User: The target is the DUF3828 domain-containing protein from Aquibium, possibly just one domain of it.

Target sequence: MKFVLAASLLFASAFAAQAGPAADAVAAFYKNPDVAFDADQRDRFVDPARALLDANDRLWEEQQEACIGFSFVIDGQDWDEDEIASTLELSESVQGDGAIVMARFSNFGETRTLEWTLERSGRAWRVADVMSLQGDWRLSELTCGG

Starting minibinder: MTEKEEKIKEILLDYIAQAAEPGGPVPNNIVLAKLEKDVEASGNPELLELLKEADRLFKQRVKERIRRRKEEEEEQ

In silico complex, binder last:
Amino acid sequence: MKFVLAASLLFASAFAAQAGPAADAVAAFYKNPDVAFDADQRDRFVDPARALLDANDRLWEEQQEACIGFSFVIDGQDWDEDEIASTLELSESVQGDGAIVMARFSNFGETRTLEWTLERSGRAWRVADVMSLQGDWRLSELTCGG
Amino acid sequence: MTEKEEKIKEILLDYIAQAAEPGGPVPNNIVLAKLEKDVEASGNPELLELLKEADRLFKQRVKERIRRRKEEEEEQ
Repeated sequence: MKFVLAASLLFASAFAAQAGPAADAVAAFYKNPDVAFDADQRDRFVDPARALLDANDRLWEEQQEACIGFSFVIDGQDWDEDEIASTLELSESVQGDGAIVMARFSNFGETRTLEWTLERSGRAWRVADVMSLQGDWRLSELTCGG
Repeated sequence: MTEKEEKIKEILLDYIAQAAEPGGPVPNNIVLAKLEKDVEASGNPELLELLKEADRLFKQRVKERIRRRKEEEEEQ
């Protein structure tokens, strides 16, 4: 009978930095920023952000105008997809059913830092608000006339 | 053409004029996304052709902006 010594190997689990579930919900917008304005994807949002986006849709439907005049995902009118993808950093801070996700990226050489406020609703993290450090705006503070 | 379709045509023509102006502002991409949804739902071939032109010009403006930034980096 052969005696086999089992060598215990400590597998250092070197996680590549894994974004948590709230950060994953934000990351999806940086893969396709236009999703933020798709009414079929509106369940990704809760109030107050959801209410603003719904009001923006109603303004367009009724008057062909928009009260959100830029992409709040990238804090701008247009983006360099490769630059954003290569520079994006997300950090998640969770407390109970609330989360803050900080998104930092560069677009056309300009650094942006956005604060995404999320709430857990059932099994999903949904966006309640977004604020830009450099743009000095917050979605919940925008108004959609009338 | 309906009243809504006439308004959409005016917006598309204005968008195209803004996007075609060299050195002019980048047009609002939120407007373009909204137009795409309505024009596709309408099925109006004239509006579909205007949408294609608006989209082409927007993409051209983004490429130009990327090119200019690369040139600025090379001139340091």

Advisor: Every structure and binding outcome here is predicted from modeled complexes of target and binder, not measured.

User: Does the binder's p.Ile11Lys mutant lose or gain affinity relative to the starting design?

Advisor: It gains a great deal of predicted affinity. Ile11, in the binder's first helix, only rests against target Gln64. Lysine keeps that contact, hydrogen-bonds to the Gln64 backbone and forms a salt bridge with target Glu65. A long, positively charged side chain probably suits this polar loop better than a hydrocarbon does. This mutant becomes the working design.

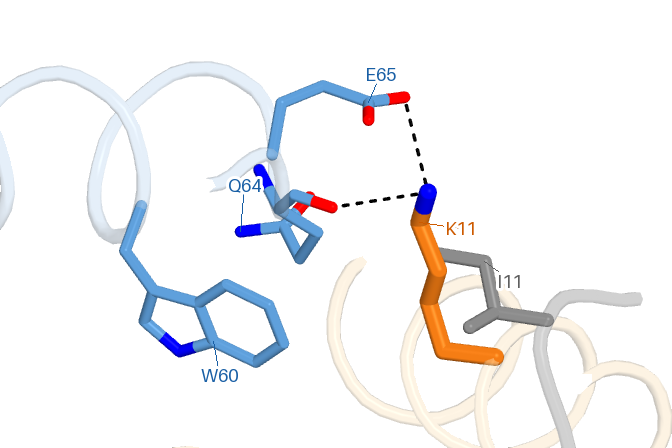
The p.Ile11Lys site, with the old side chain in gray, the new one in orange and target Trp60, Gln64 and Glu65 in blue. Here and below, any dashes link polar atoms that lie close in one sampled model; the text goes by what most predictions agree on, which may be fewer bonds.

User: Should I expect p.Ile30Val to leave binding intact, or change it?

Advisor: Expect a change for the better. In the binder's second helix, Ile30 lies against target Phe37, Phe70 and Ser71. Valine, one carbon smaller, keeps both aromatic partners and touches target Ile68 in place of Ser71, which may mean a better fit in this hydrophobic patch. The edit joins the working design.

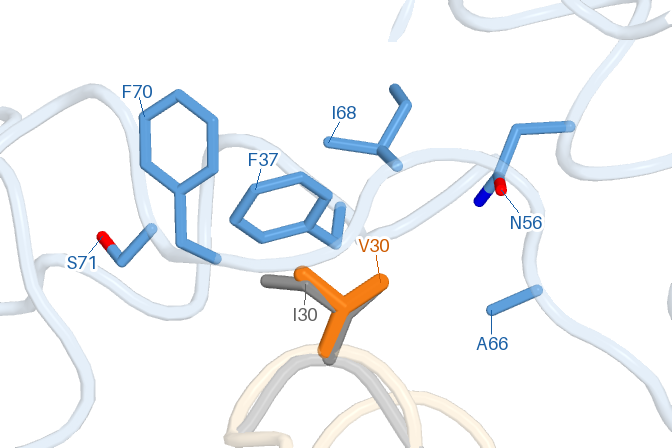
The p.Ile30Val site with target Phe37, Ile68, Phe70 and Ser71.

User: Does p.Asn28Ser improve recognition of the target?

Advisor: No, predicted recognition worsens sharply. Asn28, in the loop before the binder's second helix, hydrogen-bonds to the backbone of target Ile68 and sits against Gly69. Serine bonds instead to the target's Gly69 backbone and Gln77, while binder Val30 loses touch with Ile68. Asparagine's longer reach may seat this region in a way the replacement bonds cannot.

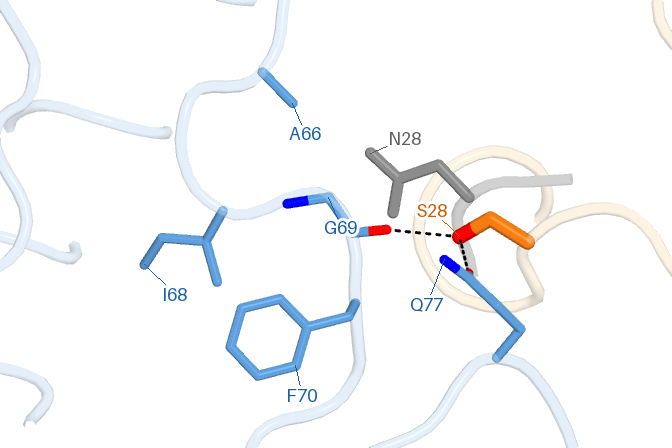
The p.Asn28Ser site with target Ile68, Gly69 and Gln77.

User: Will the target be bound less tightly after p.Arg65Leu?

Advisor: Yes, far less tightly, according to the prediction. From the binder's third helix, Arg65 forms a salt bridge with target Asp78 and leans on Phe108. Leucine does neither and merely grazes Asp78. The position seems to need arginine's charge, its length or both.

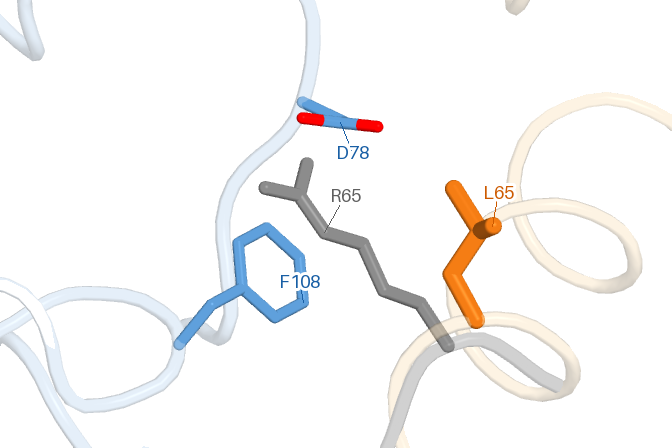
The p.Arg65Leu site with target Asp78 and Phe108.

User: Is p.Leu35Asn bad news for binding?

Advisor: Yes, predicted binding suffers badly. Leu35, in the binder's second helix, packs against target Trp60. Asparagine still touches the ring, but a polar amide is probably a poor substitute for a hydrophobic side chain there. Binder Asn28 also loses its hydrogen bond to the backbone of target Ile68.

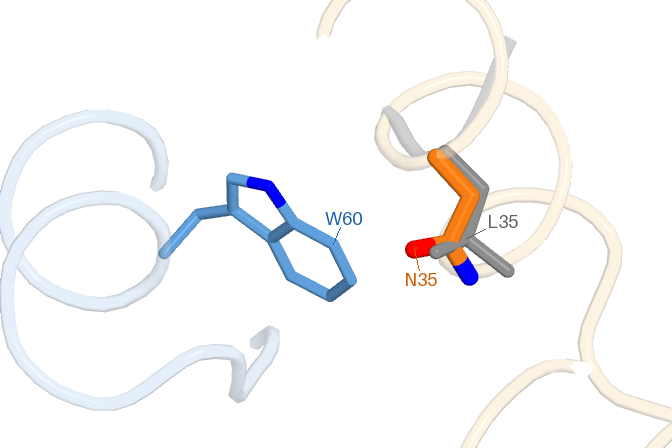
The p.Leu35Asn site with target Trp60.

User: Where does the p.Asp38Thr mutant land relative to the working design?

Advisor: On par, in the predictions. The binder's Asp38, in the second helix, hydrogen-bonds to target Trp60, and threonine's hydroxyl does likewise. Elsewhere the first helix gains contacts while binder Lys37 loses some. The negative charge appears dispensable when the hydrogen bond survives, but the working design keeps aspartate.

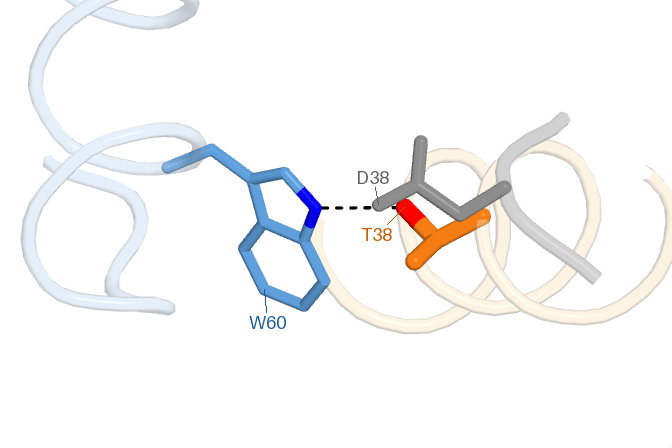
The p.Asp38Thr site with target Trp60.

User: Does the p.Asn29His mutant lose or gain affinity?

Advisor: It gains predicted affinity. Asn29, at the start of the binder's second helix, hydrogen-bonds to target Asp34, bonds through its own backbone to Gln77, and touches Gln77 and Trp79. Histidine preserves all of this and also packs against Asp34. Nearby, binder Asn28 gains a hydrogen bond to the backbone of target Phe70, and binder Ala33 meets target Phe37. The ring plausibly fills the site better while remaining polar. The edit is carried forward.

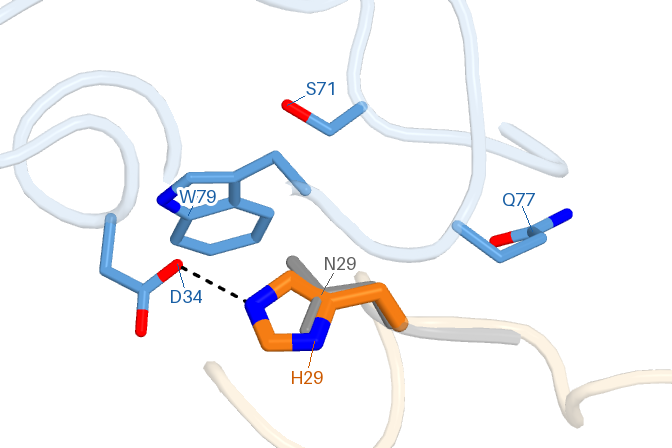
The p.Asn29His site with target Asp34, Gln77 and Trp79.

User: Should I expect p.His29Arg to preserve binding, or change it?

Advisor: Expect a large change for the worse. Arginine makes a salt bridge with target Asp34 and still touches Trp79, but gives up histidine's packing against Asp34 and Gln77. The bond from binder Asn28 to the target's Ile68 backbone goes too. A compact fit apparently matters more here than complementary charge.

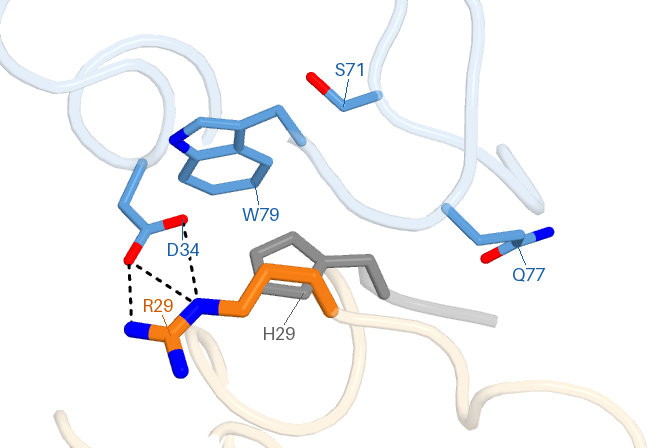
The p.His29Arg site with target Asp34, Gln77 and Trp79.

User: Does p.Glu36Asp confer better recognition of the target?

Advisor: No, predicted recognition is essentially unaffected. Glu36, in the binder's second helix, sits near the negative charge of target Asp34, and so does aspartate. Shortening the side chain presumably leaves any repulsion in place. Glutamate stays.

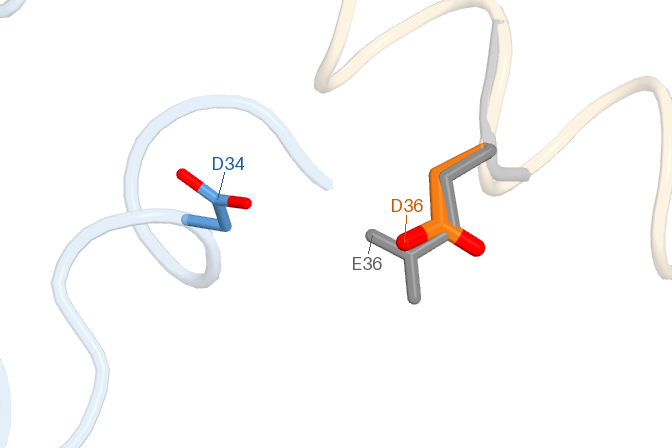
The p.Glu36Asp site with target Asp34.

User: Will the target be held less tightly after p.Leu35Phe?

Advisor: Yes, it is predicted to be held less tightly. Phenylalanine lies against target Trp60 as leucine does, while binder Lys11 loses its hydrogen bond to the backbone of target Gln64. Since asparagine also fares poorly here, leucine's shape may matter along with its hydrophobicity.

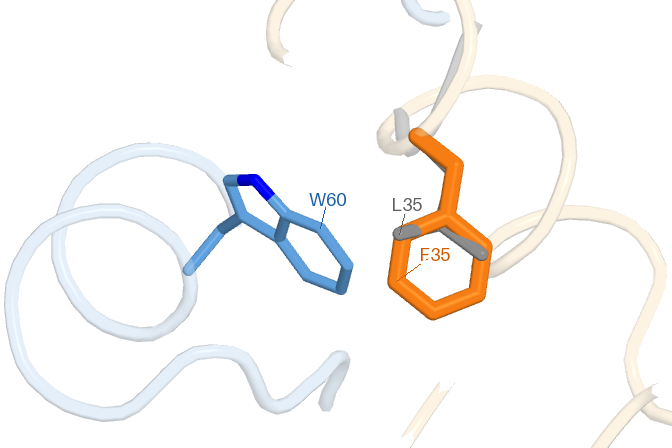
The p.Leu35Phe site with target Trp60.

User: Does p.Asp38Leu spell trouble for binding?

Advisor: Yes, modeled binding suffers. Leucine removes a negative charge near target Glu61, but replaces the hydrogen bond to target Trp60 with simple packing. Threonine keeps that bond and holds level, which suggests that the bond is what this binder position contributes.

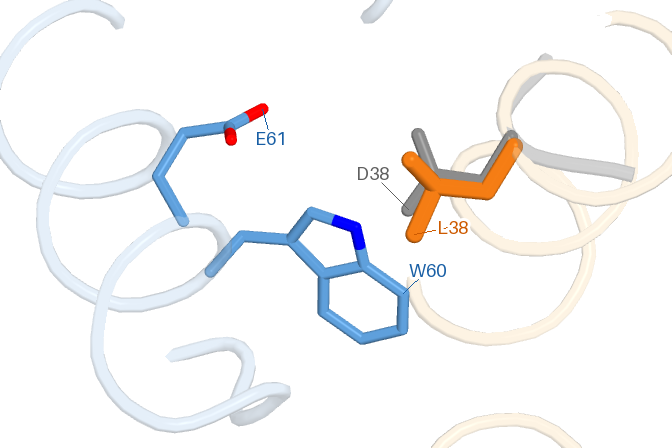
The p.Asp38Leu site with target Trp60 and Glu61.

User: Where does p.Lys34Arg stand against the working design?

Advisor: Far below it in predicted binding. Lys34, in the binder's second helix, forms a salt bridge with target Asp57, lies along Trp60 and hydrogen-bonds to the Phe37 backbone, despite the nearby positive charge of target Arg42. Arginine retains the Asp57 and Trp60 contacts but loses the backbone bond, and the contacts of the binder's loop rearrange. Its broader tip may be hard to accommodate, even with the same charge.

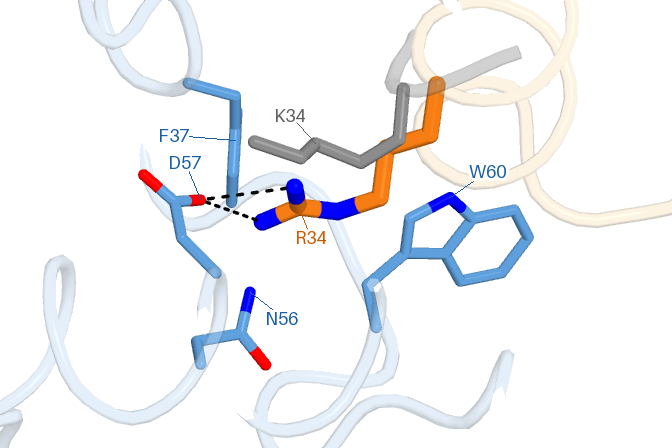
The p.Lys34Arg site with target Phe37, Asp57 and Trp60.

User: Is affinity lost or gained with p.Ile66Gln?

Advisor: Neither gain nor loss is predicted. Ile66, in the binder's third helix, touches target Asp80 and Phe108. Glutamine keeps both contacts and adds a hydrogen bond to Asp80, which may do little more than replace bonds to water. The salt bridge from binder Lys4 to target Glu61 is also lost. Isoleucine stays.

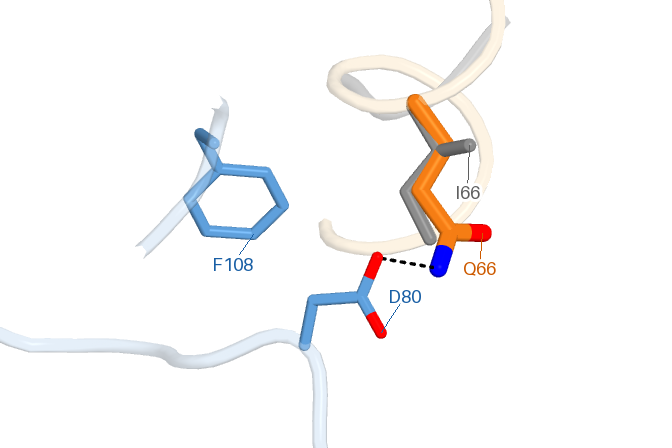
The p.Ile66Gln site with target Asp80 and Phe108.

User: Should I expect p.Lys34Tyr to leave binding intact, or alter it?

Advisor: Expect it to stay about intact. Tyrosine gives up lysine's salt bridge and its bond to the target's Phe37 backbone. However, it still touches target Trp60, and it both packs against and hydrogen-bonds to Asn56 and Asp57. These contacts seem to compensate, so a positive charge is not essential here. The working design retains lysine.

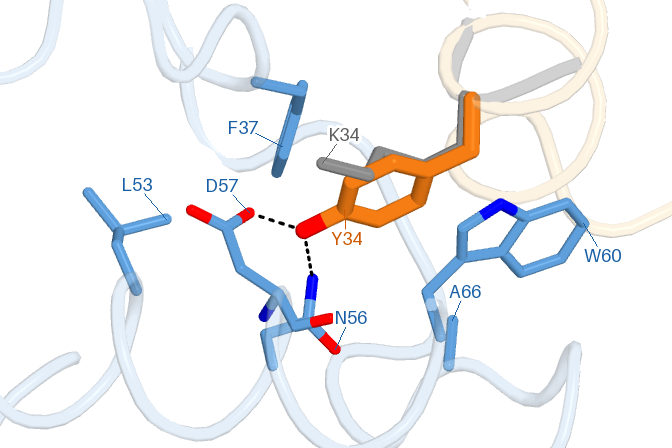
The p.Lys34Tyr site with target Phe37, Asn56, Asp57 and Trp60.

User: Does p.Lys34Asp improve recognition?

Advisor: No, predicted recognition is much worse. The mutant cannot be placed reliably on the target, so its contacts are unknown. A reasonable guess is that aspartate is too short to replace lysine's contacts and is repelled by target Asp57.

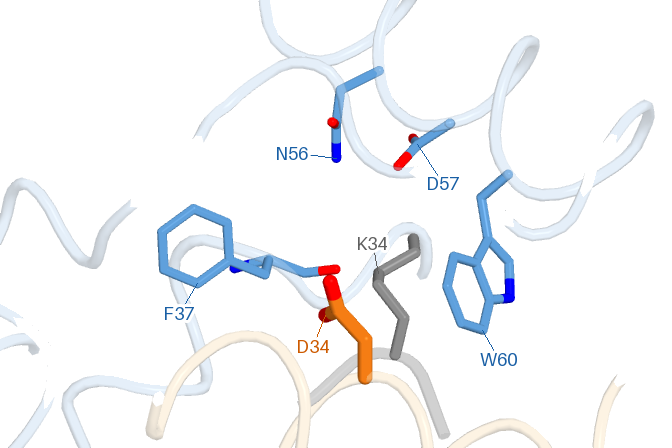
The p.Lys34Asp mutant laid onto the working design's pose, with target Phe37, Asn56, Asp57 and Trp60.

User: Will the target be bound less tightly after p.Lys37His?

Advisor: No, about equally tightly in the model. Lys37, in the binder's second helix, forms salt bridges with the target's Asp38 and Asp40. Histidine offers just a hydrogen bond to Asp40, so those bridges probably add little net benefit. The edit is not carried forward.

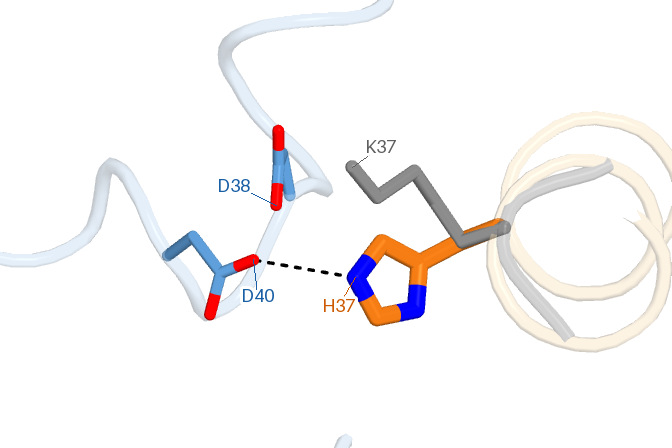
The p.Lys37His site with target Asp38 and Asp40.

User: Is p.Ile66Trp bad news for binding?

Advisor: Yes, predicted binding falls. Tryptophan stays against target Phe108 but trades Asp80 for Glu110, and binder Arg69 switches its salt bridge from target Glu83 to Glu110. Binder Val26 also loses contact with target Asp78. The bulky ring may push the binder into a less favorable position.

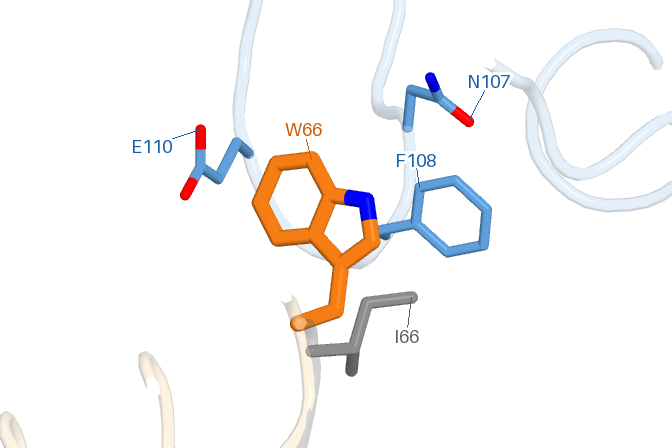
The p.Ile66Trp site, with the old binder laid onto the new pose beside target Asn107, Phe108 and Glu110.

User: Which design comes out best overall?

Advisor: The one carrying p.Ile11Lys + p.Asn29His + p.Ile30Val. It is predicted to bind far better than the starting design, and its interface is modeled with confidence.

Final sequence: MTEKEEKIKEKLLDYIAQAAEPGGPVPNHVVLAKLEKDVEASGNPELLELLKEADRLFKQRVKERIRRRKEEEEEQ

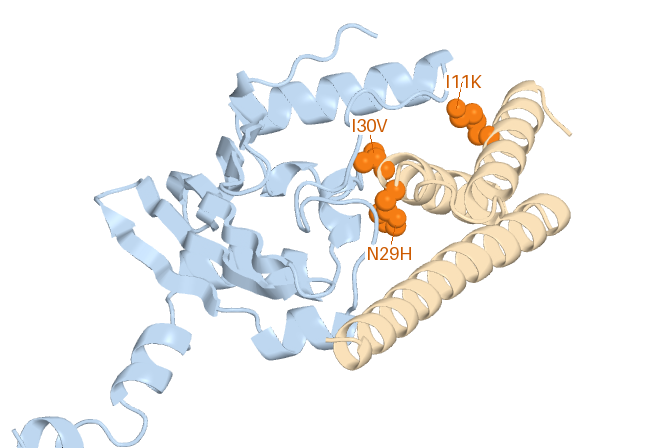
The whole final complex, with the target in pale blue, the binder in pale orange and the side chains of binder Lys11, His29 and Val30 as orange spheres.

User: What does this target want from a binder?

Advisor: The predictions favor close packing on the target's aromatic residues, supported by well-placed polar contacts. In the binder's second helix, that means a small hydrophobic valine at 30 against target Phe37, Ile68 and Phe70, with leucine at 35 and a hydrogen-bonding aspartate or threonine at 38 against target Trp60. Binder position 34 does best with lysine or tyrosine, reaching target Asp57 and Trp60. Asparagine at binder position 28 engages the target's loop backbone, and histidine at 29 fits among target Asp34, Gln77 and Trp79. On the flanking helices, long positive side chains are favored: binder Lys11 for target Glu65, and binder Arg65 for target Asp78.

The predictions disfavor serine at binder position 28, leucine at 38 or 65, asparagine or phenylalanine at 35, aspartate at 34 and tryptophan at 66. They also argue against arginine at 29 or 34: even on this acidic surface, a salt bridge appears to help only when the side chain fits.